Designing a minibinder for a Cedecea davisae nucleoside phosphorylase

The target is pyrimidine/purine nucleoside phosphorylase from Cedecea davisae. The site is mostly beta strand, with hydrophobic side chains bordered by charged ones.

Target sequence: MSELFIFEGTHIFFDGKVVLRDFYQKDIKVTMGFMAKGEFKWLAEKTERFFILSGRADFIVGSDVISAYPQSEIIIPEGSVFSVQVSEPLDYRCFYG

Starting binder, 63 residues: NIKIEVIITQLGIVLLVANRRDAEEVIRRVEDGSMPEYSEQFRYDKVEYDKETGEAYIFLRFR

Modelled complex:
Amino acid sequence: MSELFIFEGTHIFFDGKVVLRDFYQKDIKVTMGFMAKGEFKWLAEKTERFFILSGRADFIVGSDVISAYPQSEIIIPEGSVFSVQVSEPLDYRCFYG
Amino acid sequence: NIKIEVIITQLGIVLLVANRRDAEEVIRRVEDGSMPEYSEQFRYDKVEYDKETGEAYIFLRFR
């Protein structure tokens, strides 16, 4: 069986509170991400599809609040500035495009 | 001291600062390496200004 994910790199923010591990799967970028308890501001430069593996958070996009919990999905449209308020450490996969 | 808000993106970060003067100074420091916490991991890409607030969004990309 060939490798399904090709590792690209690790990015660490805020003393480890946000960790992004970037991979490619068949030319599609995938981030395996972690956010510790806290609040983090993001900009979606491309549409972002979050698949939540564990934890709990609220994704705040303008006036909309989207609850994140295990096996939930959150879609953030391109161009959105959003906040993630993490109440239980969040592990997720993110796809772009 | 320039106040900087960090916004995370898939390609790097955005530094949000209050005005054009602060943005021009931060960009200069990132480009000349005097802010190693940013310049070691990122390169400057572009800046965009909010017309209503004057706030600057400085786009930095992973090296």

The binder's first strand pairs with the target backbone at Lys41 and Leu43, near the target's Phe13, Phe14, Val18 and Trp42. All structures and binding effects here come from computational prediction, not laboratory measurement. Each mutant is compared with the parent, the best design up to that point.

1. Q: Is Q10N likely to make the binder stickier toward the target? A: Yes, it is predicted to be stickier. In the loop after the first strand, Asn10 keeps the glutamine's backbone hydrogen bond to target Lys29 and its contact with Tyr96, but no longer touches Lys46. The shorter amide may fit more easily, though no new contact explains the gain. Q10N is carried forward.

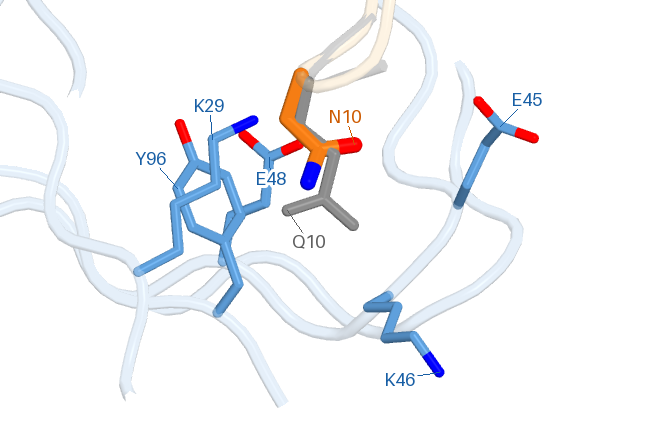
Q10N, with the old side chain in gray, the new one in orange, and target Lys29, Glu45, Lys46, Glu48 and Tyr96 in blue. Only one of the repeated predictions is pictured each time, with dashes for its possible hydrogen bonds; only those that persist from model to model count as bonds in the text.

2. Q: How is the thermodynamic favourability of binding affected by F62Y? A: It is predicted to be about the same. On the binder's fourth strand, either ring rests against target His11 and Phe13, so the hydroxyl seems merely tolerated. Binder Asn10 gains contact and a hydrogen bond with target Lys29, without evident benefit. The parent stays.

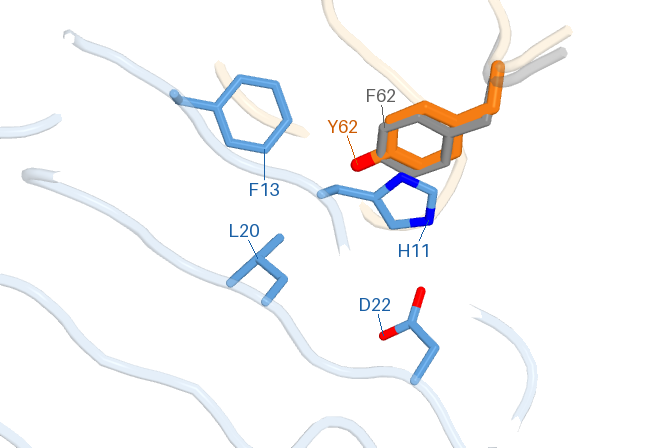
F62Y beside target His11, Phe13, Leu20 and Asp22.

3. Q: Would the V6D mutant bind the target weaker than the parent, or stronger? A: Stronger, according to the prediction. First-strand Asp6 touches target Phe14 as the valine does, while Gln41, in the binder's second helix, gains a hydrogen bond to the backbone of target Ile12. Aspartate is no natural partner for a phenyl ring, so the benefit may be indirect. V6D is kept.

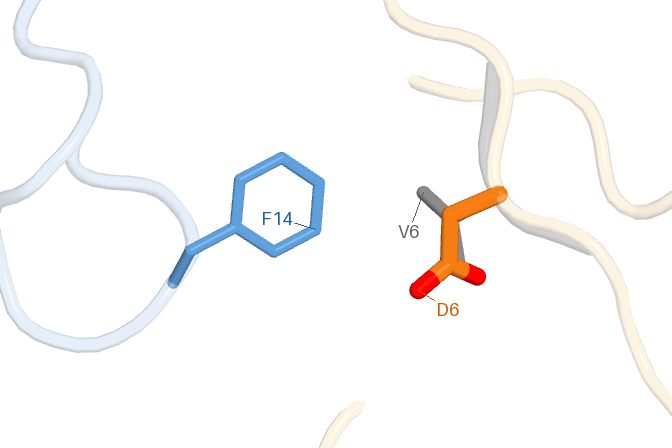
V6D beside target Phe14.

4. Q: Are I7F, T9I and F62I together likely to make the binder stickier? A: No, it is predicted to be far less sticky, with no reliable bound arrangement. In the parent, Ile7 lies against target Lys41, Trp42 and Leu43; Thr9 touches target Leu43 and hydrogen-bonds to Glu45; and Phe62 covers target His11 and Phe13. Added bulk, a lost hydroxyl or a lost ring could each contribute. The parent stays.

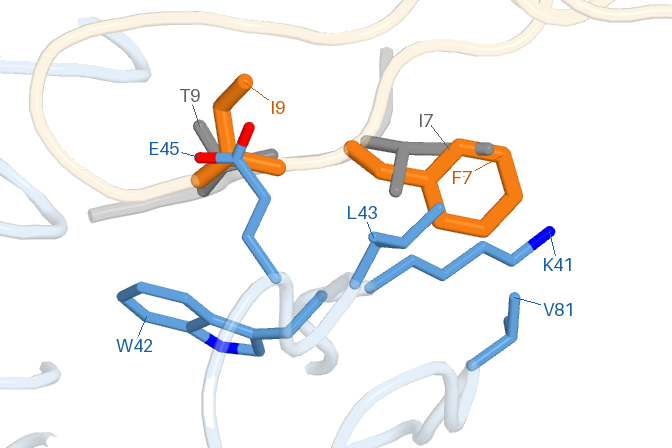
I7F and T9I with target Lys41, Trp42, Leu43, Glu45 and Val81.

5. Q: How do I8S, T9P and N10S together affect the favourability of binding? A: Predicted favourability falls steeply, and the binder's placement becomes uncertain. The parent's Ile8 contacts target Phe13, Phe14, Val18 and Trp42 and supplies the backbone pairing. Serine offers little nonpolar surface there, proline could distort the strand, and Asn10 is replaced as well. Their shares cannot be separated, and none is kept.

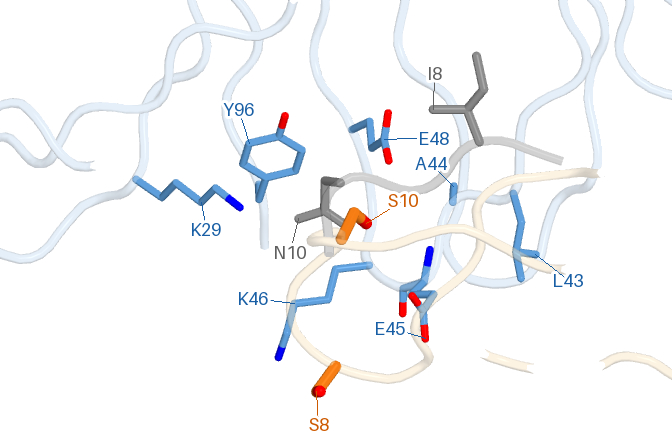
I8S and N10S laid onto the parent's pose, with target Lys29, Leu43, Glu45 and Tyr96 among the residues drawn.

6. Q: Would the F59Y mutant bind weaker or stronger than the parent? A: Probably neither; the prediction is roughly equal. Both rings, on the binder's fourth strand, lie against target Leu43 and Glu45, and the hydroxyl finds no new partner. Phe59 is retained.

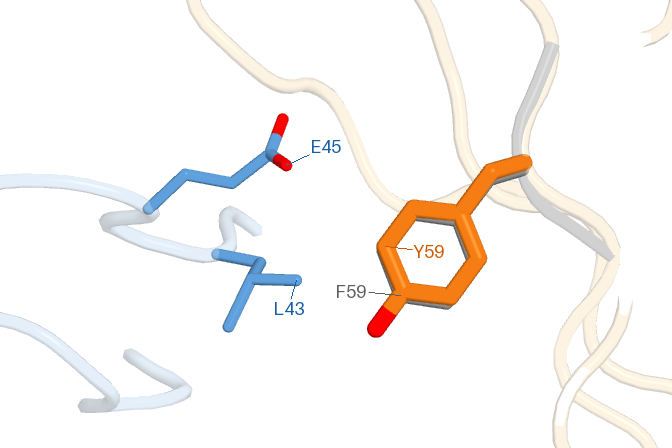
F59Y beside target Leu43 and Glu45.

7. Q: Is N10K likely to make the binder stickier? A: No, it is expected to be less sticky. Lys10 preserves the backbone bond to target Lys29 and the contact with Tyr96, but binder Thr9 loses its hydrogen bond to target Glu45. A long, positive side chain may sit poorly near the target's Lys29 and Lys46. Asn10 stays.

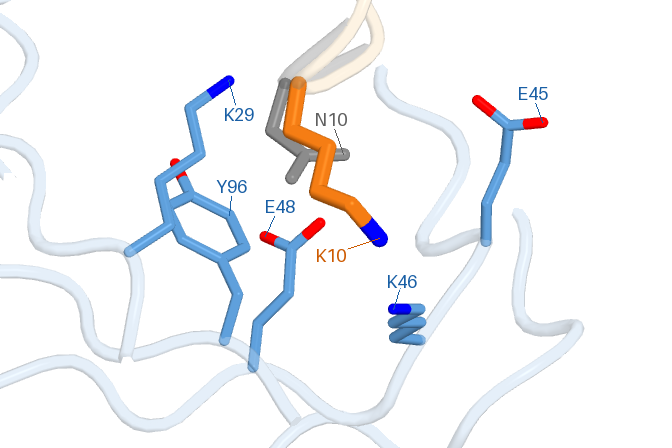
N10K among target Lys29, Glu45, Lys46, Glu48 and Tyr96.

8. Q: What does T9H do to the favourability of binding? A: It goes down sharply in the prediction. Where threonine sits against target Leu43 and hydrogen-bonds to Glu45, histidine only grazes those two and Phe13. The binder shifts, and its Arg61 loses a salt bridge to target Glu45. The ring is probably too large for this end of the strand. Thr9 stays.

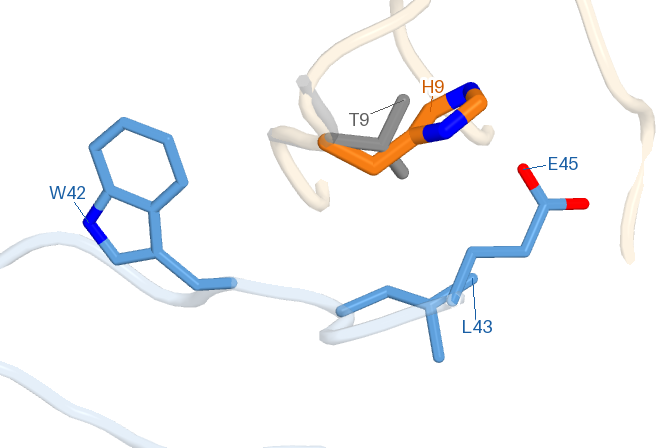
T9H beside target Trp42, Leu43 and Glu45.

9. Q: Would the F62K mutant bind weaker or stronger? A: Much weaker, the prediction suggests. Lys62 still touches target His11 and forms a salt bridge with Asp22, but it leaves Phe13 and brings its charge near Lys29. Binder Leu11 also gains contact with target Glu45. The new contacts apparently cannot repay the lost aromatic packing and the repulsion. The parent stays.

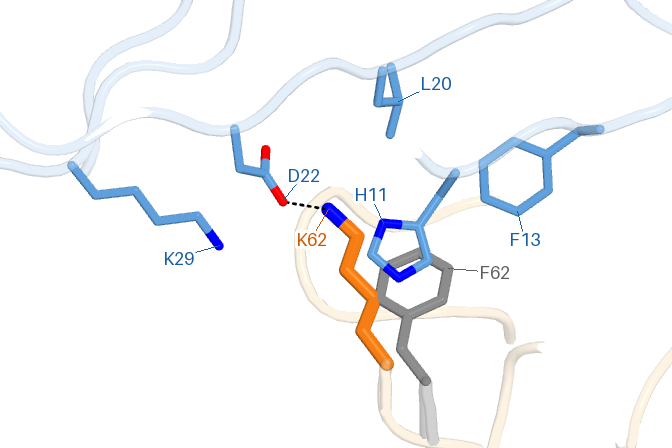
F62K with target His11, Phe13, Leu20, Asp22 and Lys29.

10. Q: Is I8K likely to make the binder stickier? A: No, it is predicted to be far less sticky. Lys8 still reaches target Phe13, Phe14 and Trp42, but loses Val18 and the backbone bond to Lys41. Binder Glu5, Asp6 and Ile13 lose their contacts with target Lys41, Phe14 and Phe13, respectively, while binder Ile7 and Val14 newly touch target Val81 and Leu43. A charge in this hydrophobic pocket probably unsettles the paired strand. I8K is dropped.

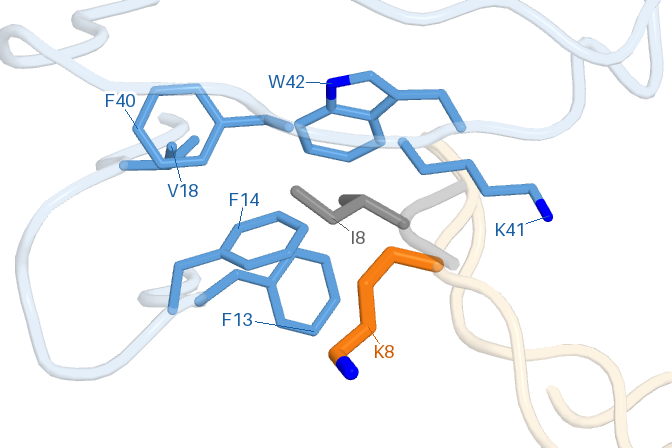
I8K among target Phe13, Phe14, Val18, Phe40, Lys41 and Trp42.

11. Q: How do I8L, E31L and Y57W together affect the favourability of binding? A: It is predicted to go up. Leu8 keeps all of the isoleucine's pocket contacts and backbone pairing. Trp57, on the fourth strand, reaches target Val81, whereas the tyrosine has no lasting target contact. Position 31, in the first helix, has none before or after, and binder Asp6 leaves target Phe14. A better pocket fit or the broader ring could help, but no substitution is tested alone. All three are carried forward.

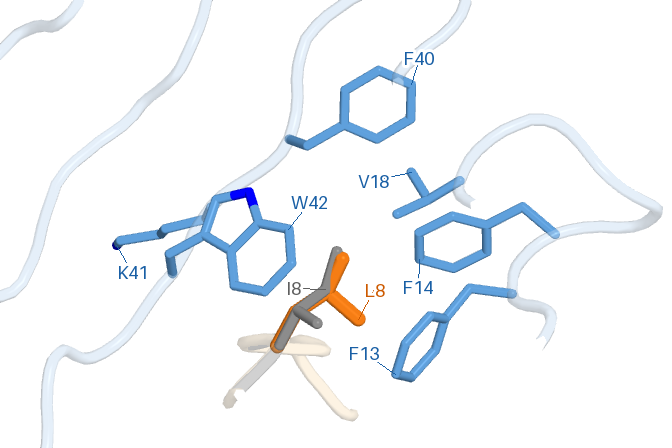
I8L among target Phe13, Phe14, Val18, Phe40, Lys41 and Trp42.

12. Q: Would a mutant with E5Q, I7D and T9V bind weaker or stronger? A: It is predicted to be much weaker, and no dependable complex emerges. Gln5 lacks the charge for the parent's salt bridge to target Lys41, Asp7 replaces a nonpolar side chain beside target Trp42 and Leu43, and Val9 removes a hydroxyl near target Glu45. Any of these might matter. The parent stays.

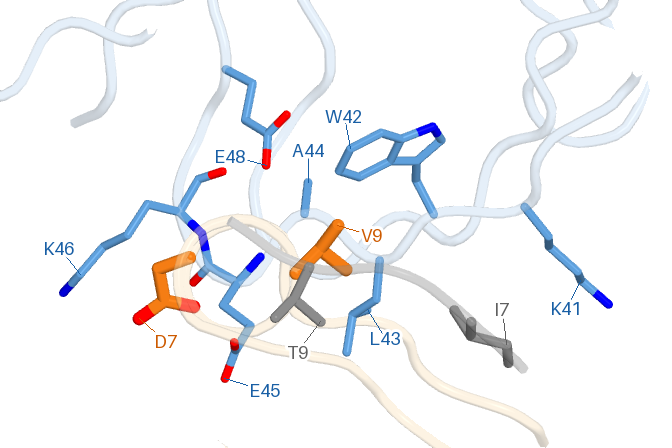
T9V and I7D laid onto the parent's pose, with target Lys41, Trp42, Leu43 and Glu45 among the residues drawn.

13. Q: Is F62L likely to make the binder stickier? A: No, likely less sticky by the prediction. Leucine still touches target His11 and Phe13, but binder Ile13 loses target Phe13 and binder Phe59 loses target Glu45. With tyrosine neutral and lysine very costly, this position appears to prefer a flat aromatic ring. Phe62 stays.

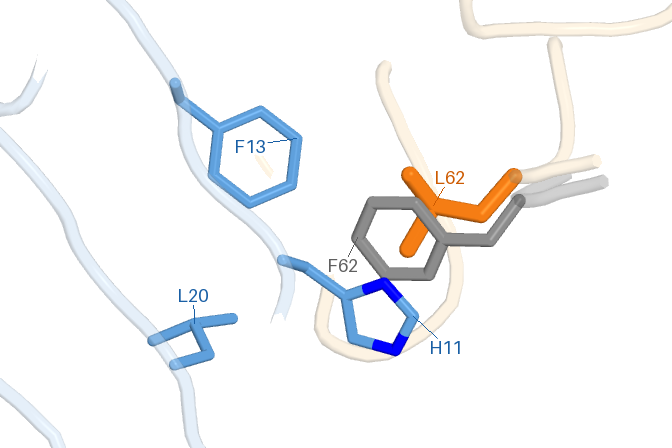
F62L beside target His11, Phe13 and Leu20.

14. Q: How is the favourability of binding affected by T9F? A: The computed favourability drops greatly. Phe9 touches target Leu43 and Glu45 as threonine does, and binder Asp6 regains target Phe14. However, binder Phe59 and Arg61 both lose target Glu45. Histidine breaks the same salt bridge, suggesting that a ring here crowds its neighbours. Thr9 stays.

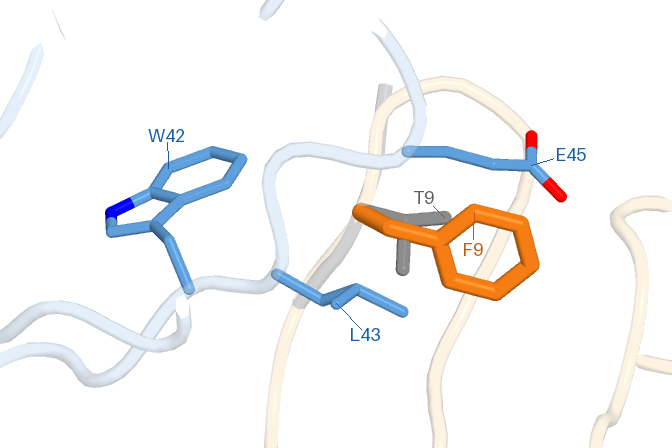
T9F beside target Trp42, Leu43 and Glu45.

15. Q: Would a mutant with I13W, Q41E and F42Y bind weaker or stronger? A: Far weaker, as modelled. On the binder's second strand, Trp13 adds target Phe14 to the existing Phe13 contact. But Glu41 loses the hydrogen bond to target Ile12, whose backbone carbonyl could accept one from an amide but not from a carboxylate. Third-strand Tyr42 only brushes target Ile12 and Phe13, whereas Phe42 sits against that Phe13. Binder Asn10 also loses its backbone bond to target Lys29. The cause cannot be isolated, and the parent stays.

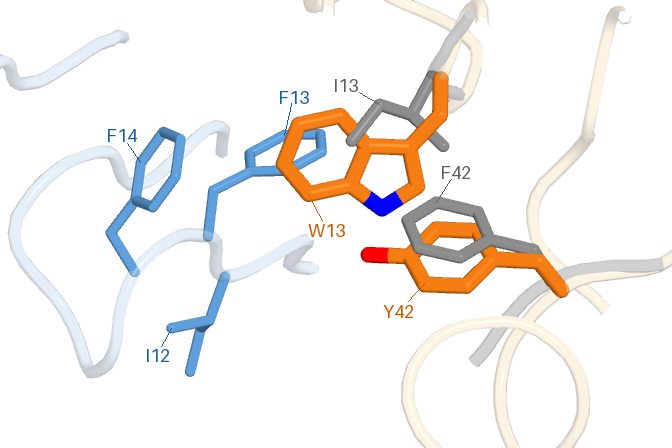
I13W and F42Y with target Ile12, Phe13 and Phe14.

16. Q: Are G12M, F59K and F62M together likely to make the binder stickier? A: No, it is predicted to be far less sticky, without a trustworthy bound position. The parent's Gly12 just skims target Phe13 from a loop that may need glycine's flexibility. The other substitutions remove the rings facing target Leu43 and Glu45, and His11 and Phe13. Each is a plausible cost, and none is kept.

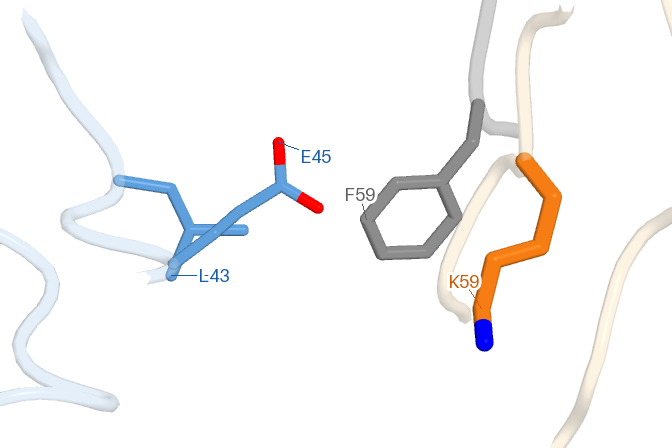
F59K laid onto the parent's pose, beside target Leu43 and Glu45.

The best design is mutant 11, carrying V6D, I8L, Q10N, E31L and Y57W. It is predicted to bind far better than the starting design, with a confidently modelled interface.

Final sequence: NIKIEDILTNLGIVLLVANRRDAEEVIRRVLDGSMPEYSEQFRYDKVEYDKETGEAWIFLRFR

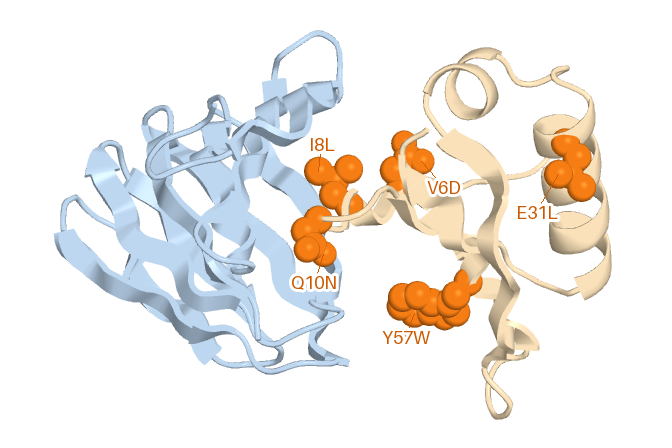
The final complex, with the target in pale blue, the binder in pale orange and the side chains that differ from the start as orange spheres.

For this target, the predictions favour a binder strand paired with the target's Lys41 and Leu43, with leucine or isoleucine at binder position 8 filling the pocket of target Phe13, Phe14, Val18 and Trp42. They favour compact threonine at binder position 9, which seems to leave room for Phe59 and Arg61 to reach target Glu45, along with asparagine at 10 and aspartate at 6. Binder position 62 does best with an aromatic ring against target His11 and Phe13, and position 59 accepts phenylalanine or tyrosine.

The best design also sets Glu5 and Ile7 by target Lys41, Gln41 by target Ile12, Ile13 and Phe42 on target Phe13, and Trp57 on target Val81, though none of these is tested singly. The predictions argue against lysine at binder positions 8, 10 and 62, rings at 9, and trading aromatic packing for a salt bridge close to a like charge.